# A nanobody against an IPExxxVDY family protein, mutation by mutation

The target is an IPExxxVDY family protein from a Bacteroidota bacterium.

Target sequence: MAKFTLDIEYDYDFNLIGLCCHARDYKICWSINNYLGFDFTRQDNLKLITKVSTSEFSFFYYEDEDAQQEYSLISNRGTGGLLLPEQKQADYFLKLSGPVSNKQMERLIGKLKELDIIITAFPIEVEHLKSKQNLLLE

Starting nanobody, numbered sequentially from its first residue: QVQLVESGGGLVRTGGSLRLSCAASGSSDRDSISKWYRQAPGLQREWIATIYPFDDTDYASSVEGRFTGSRENEETVYLYLNNLEPEDTAVYYCEVFSRRNLEEYWGQGTQVTVSS

Every structure and every binding outcome described here was computed, not measured in a laboratory.

## Round 1: D31→M and K35→E

This pair of mutations, both in the nanobody's CDR1, was predicted to diminish binding, so the starting design remained the template. D31 had made only slight contact with the target's L36 and G37. K35 formed a salt bridge with E114 on a target helix, despite sitting near the like-charged K111. Glutamate at 35 would put a negative charge near E114, a plausible source of trouble. The model gave no reliable placement for the variant, and the two mutations can't be separated.

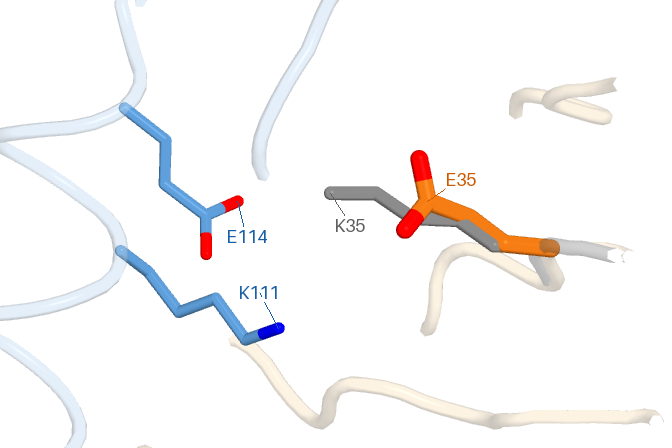
K35→E laid onto the earlier pose, with the old side chain in gray, the new one in orange and the target's K111 and E114 in blue. Dashes in these pictures mark polar contacts in a single prediction; the text counts only contacts that most of the models share.

## Round 2: F97→I

Predicted affinity decreased, and F97 stayed in the template. This CDR3 phenylalanine packed against K111 on the target helix. Isoleucine is also greasy but has no aromatic ring, so the loss may reflect how well a flat ring rests against a lysine side chain. The variant's own contacts could not be modelled with confidence.

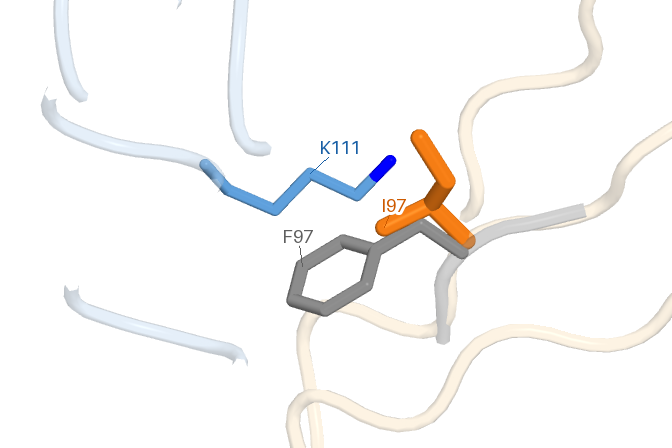
F97→I laid onto the earlier pose, beside the target's K111.

## Round 3: R100→H

This CDR3 mutation was predicted to boost binding, and H100 was carried forward into the template. R100 had formed salt bridges with the target's D64 and D66. H100 instead made a hydrogen bond to D64 and packed against it. Nearby, the binder's R99 lost its own salt bridge with D64. On paper that is a loss of charge pairing, so the contacts don't fully explain the gain; perhaps histidine's smaller, aromatic side chain simply fits better here.

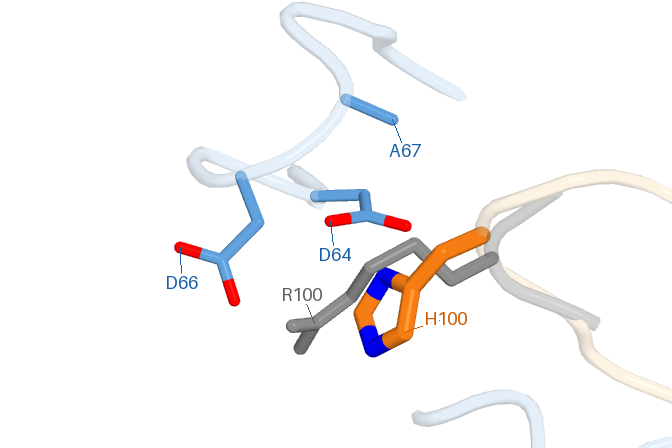
R100→H near the target's D64, D66 and A67.

## Round 4: F97→Q and E104→R

With these two CDR3 mutations together, predicted affinity decreased sharply, and the template was unchanged. F97 had been packing on L36 and K111, while E104 packed on R107 and sat near the like-charged E114. Glutamine replaces a greasy ring with a polar chain, and arginine brings a positive charge towards R107 and K111, so either swap could hurt. The model found no dependable pose, and the pair leaves their shares unresolved.

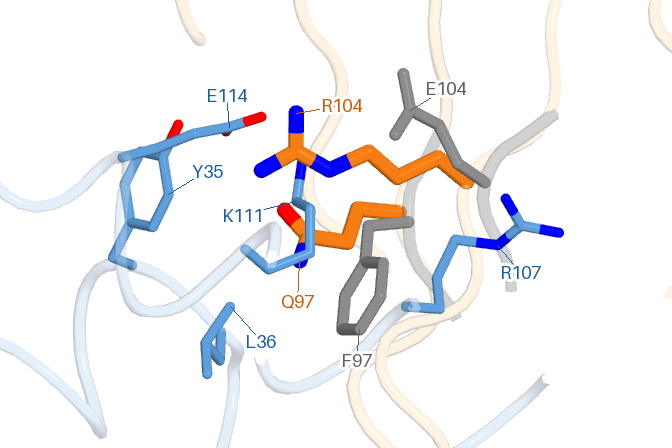
F97→Q and E104→R laid onto the earlier pose, with the target's Y35, L36, R107, K111 and E114.

## Round 5: K35→G

Removing this CDR1 side chain was predicted to diminish binding by a large margin, so K35 was kept. In the template, K35 packed on the target's Y35 and lay near K111. Glycine has no side chain with which to replace that packing, which probably accounts for at least part of the drop. Where the variant would sit was left uncertain.

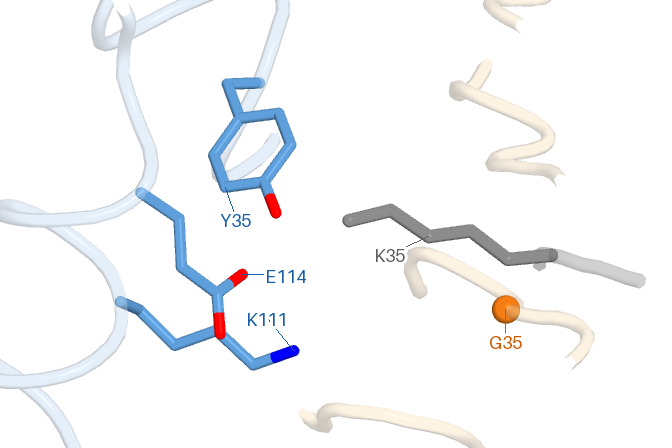
K35→G near the target's Y35, K111 and E114.

## Round 6: Y52→F

Predicted affinity held steady, and the template kept Y52. This CDR2 residue packed on N34, on a target helix, and phenylalanine did the same. The two side chains differ only by a hydroxyl group, which evidently mattered little in the model. Elsewhere, the binder's L102 picked up packing on F38.

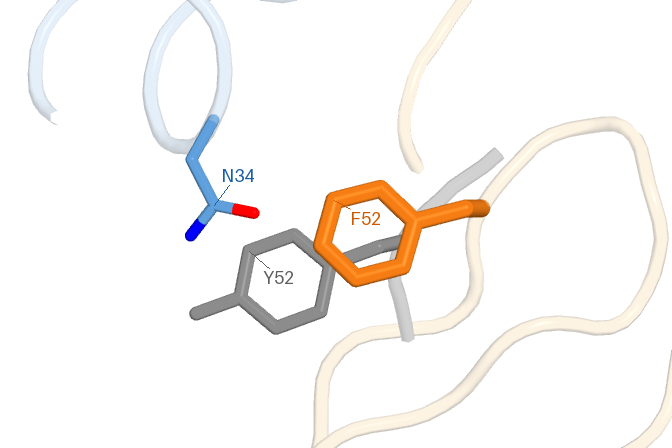
Y52→F beside the target's N34.

## Round 7: E95→Q and L102→D

These two CDR3 mutations together brought a large predicted loss of affinity, and neither was kept. E95 had formed a salt bridge with K111, and L102 had packed on Q104, both on target helices. Glutamine gives up the charge that paired with K111, while aspartate puts a charge where a greasy side chain had been. Either could contribute; this round alone can't say how much, and it yielded no trustworthy pose.

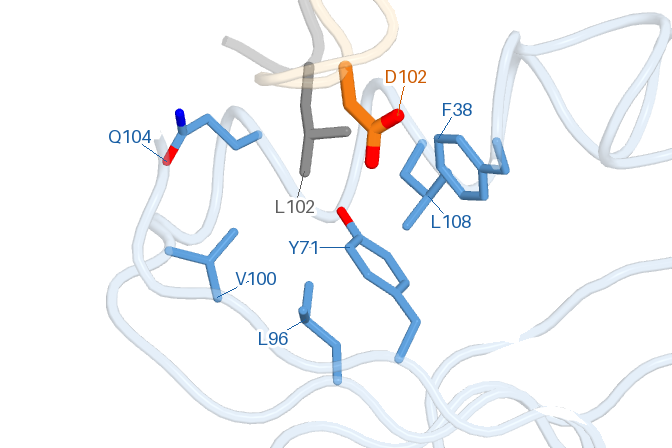
L102→D laid onto the earlier pose, with the target's F38, Y71, L96, V100, Q104 and L108.

## Round 8: L102→G

Binding was again predicted to diminish greatly, this time from a single mutation, and L102 stayed. It had packed on the target's Q104, and glycine offers no side chain to do so. Losing the leucine is therefore enough by itself for a large predicted drop, though the share of E95→Q in the previous round is still unknown. This variant, too, lacked a confident placement.

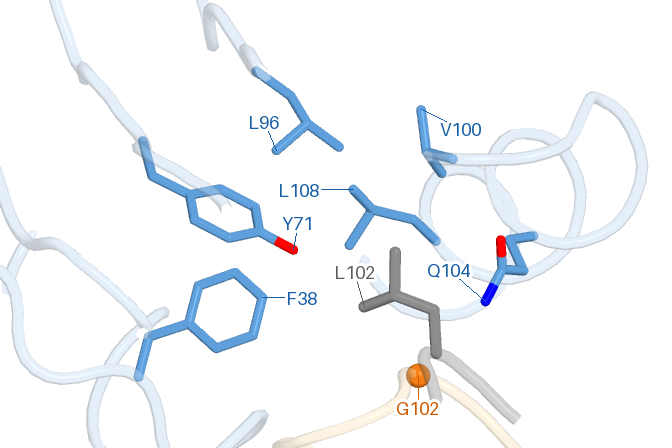
L102→G laid onto the earlier pose, with the target's F38, Y71, L96, V100, Q104 and L108.

## Round 9: Y52→T

Predicted affinity increased, and T52 joined the template. Like the tyrosine before it, threonine packed on N34. Around it, the binder's R99 gained packing on G37 and Y62 and a hydrogen bond to Y62, while K35 lost its packing on Y35 and F97 its packing on L36. Since phenylalanine had made no difference here, the benefit may come from threonine's smaller size, but the mixed contacts don't settle it.

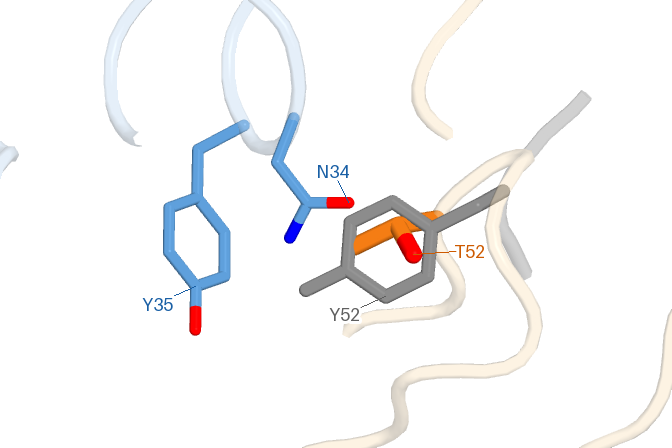
Y52→T near the target's N34 and Y35.

## Round 10: P53→R

This CDR2 mutation was predicted to boost binding by a large margin, and R53 was carried forward. P53 had touched N34 only lightly. The arginine side chain formed a salt bridge with D39 and a hydrogen bond to the backbone of F38, both in a target loop, and packed on N34 and G37. The backbones of R53 and N34 also hydrogen-bonded. A long, positively charged side chain likely suits this spot because it can reach the acidic D39.

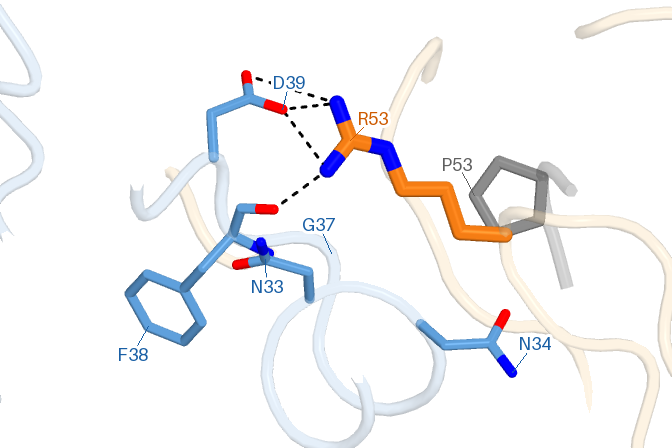
P53→R near the target's N33, N34, G37, F38 and D39.

## Round 11: K35→Y

Predicted affinity decreased, and K35 remained in the template. The lysine had again been forming its salt bridge with E114. Tyrosine packed on the target's Y35 and K111 and hydrogen-bonded to the backbone of Y35, but it carries no positive charge to pair with E114. That missing charge is the likeliest reason the new contacts were not enough.

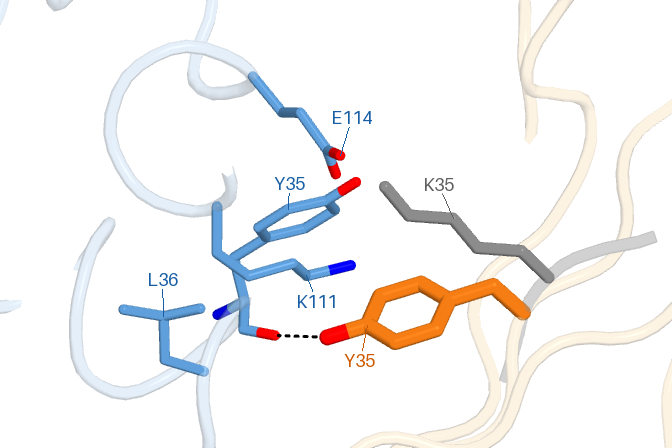
K35→Y near the target's Y35, L36, K111 and E114.

## Round 12: F54→T

Here the mutation was predicted to diminish binding, so the template kept F54. This CDR2 phenylalanine packed on W30, N33 and N34 along a target helix, and its backbone hydrogen-bonded to N34. Threonine kept a hydrogen bond to N34 but none of the packing. The binder's T52 and D56 also lost their hydrogen bonds to N34. The small side chain probably can't replace an aromatic ring beside W30.

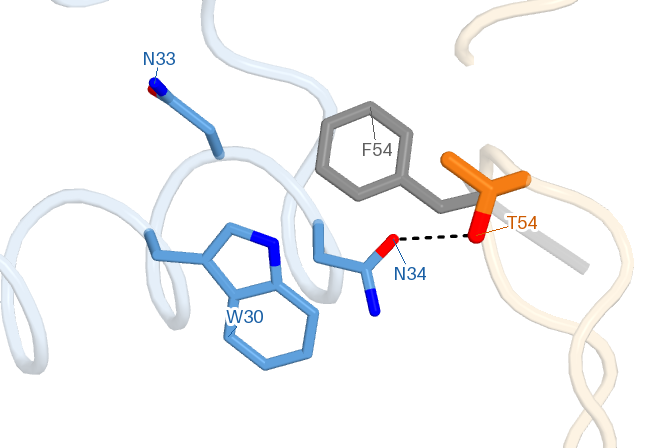
F54→T near the target's W30, N33 and N34.

## Round 13: E103→D

Predicted affinity barely moved, and E103 was retained. Glutamate and aspartate both formed a salt bridge with R107 on the target helix. They carry the same charge and differ only in length, which fits the neutral result. Small changes elsewhere, including a new salt bridge from E104 to R107 and the loss of R99's hydrogen bond to Y62, made no net difference.

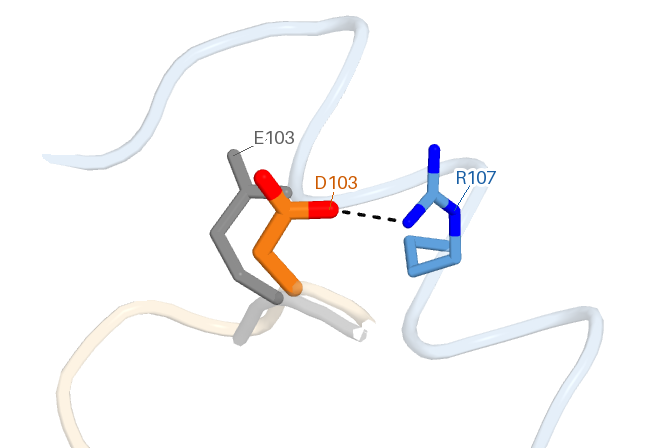
E103→D beside the target's R107.

## Round 14: E104→P

This CDR3 mutation was predicted to diminish binding, and E104 stayed in place. The glutamate packed on R107 and K111 and formed a salt bridge with K111. Proline kept only the packing on R107, and the binder's F97 lost its contact with L36. An uncharged residue can't pair with K111, which probably explains much of the decline.

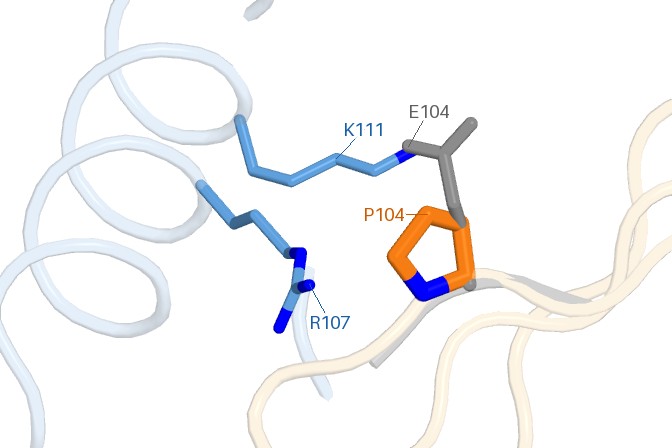
E104→P near the target's R107 and K111.

## Round 15: N101→Y

Predicted affinity was essentially unchanged, and the template kept N101. What this CDR3 residue contributed was a hydrogen bond from its backbone to Q104, and that survived the swap, so the side chain appears to matter little. H100 gained packing on D66 and A67, while R99 lost a salt bridge with D39.

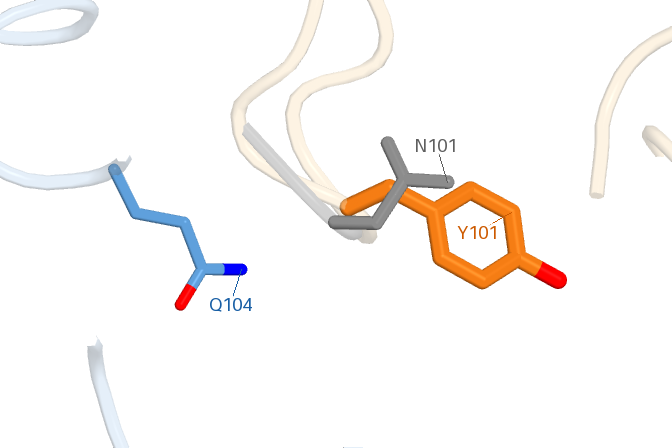
N101→Y beside the target's Q104.

## Round 16: I33→V and R99→A

Together, these mutations were predicted to boost binding, and both entered the template. In CDR1, V33 packed on Y35 and L36 just as I33 had. In CDR3, R99 had made salt bridges with D39 and D64, hydrogen bonds to Y62 and the backbone of G37, and packing on G37, F38 and Y62; A99 kept only packing on F38. The contacts don't explain why losing so much helped. R53 already pairs with D39, so R99 may have been partly redundant, but the round can't credit either mutation alone.

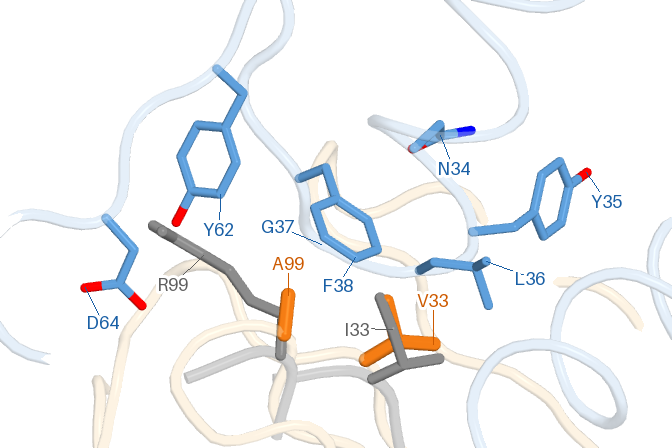
R99→A and I33→V near the target's N34, Y35, L36, G37, F38, Y62 and D64.

## The best design overall

The best design carries I33→V, Y52→T, P53→R, R99→A and R100→H, and its predicted affinity is far above that of the starting nanobody.

Best design: QVQLVESGGGLVRTGGSLRLSCAASGSSDRDSVSKWYRQAPGLQREWIATITRFDDTDYASSVEGRFTGSRENEETVYLYLNNLEPEDTAVYYCEVFSAHNLEEYWGQGTQVTVSS

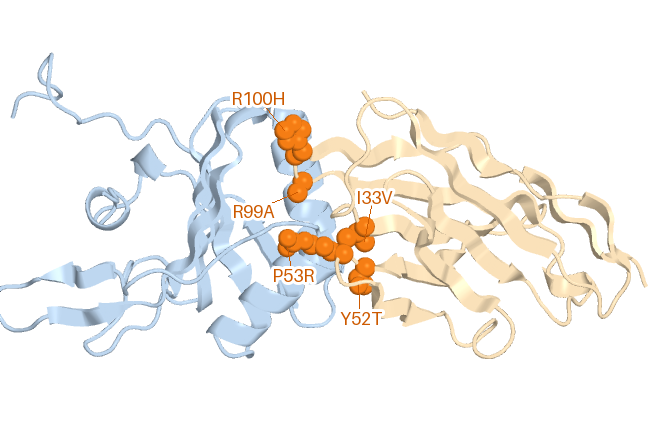
The whole complex, with the target in pale blue, the binder in pale orange and the side chains that differ from the start as orange spheres.

## What this target wants from a binder

The predictions favor a greasy side chain at 102, packed against Q104 and L108, and an aromatic one at 97, against L36, R107 and K111. Position 54 also favors an aromatic ring beside W30.

Charge should match the target's own. A lysine at 35 suits E114, and an arginine at 53 suits D39. Negative residues at 103 and 104 suit R107 and K111, with aspartate as good as glutamate at 103. E95 also pairs with K111, but was only tested alongside a damaging change.

Smaller side chains were favored at 52, where threonine did better than either aromatic, and at 100, where histidine outdid arginine. Alanine at 99 is promising, though it was tested only with valine at 33. At 101 the backbone seems to do the work, so the side chain has some freedom.

The predictions advise against glycine or a charge at 102, removing the lysine at 35, and trading the ring at 97 or 54 for a non-aromatic side chain. They also caution that more salt bridges do not always mean better predicted binding.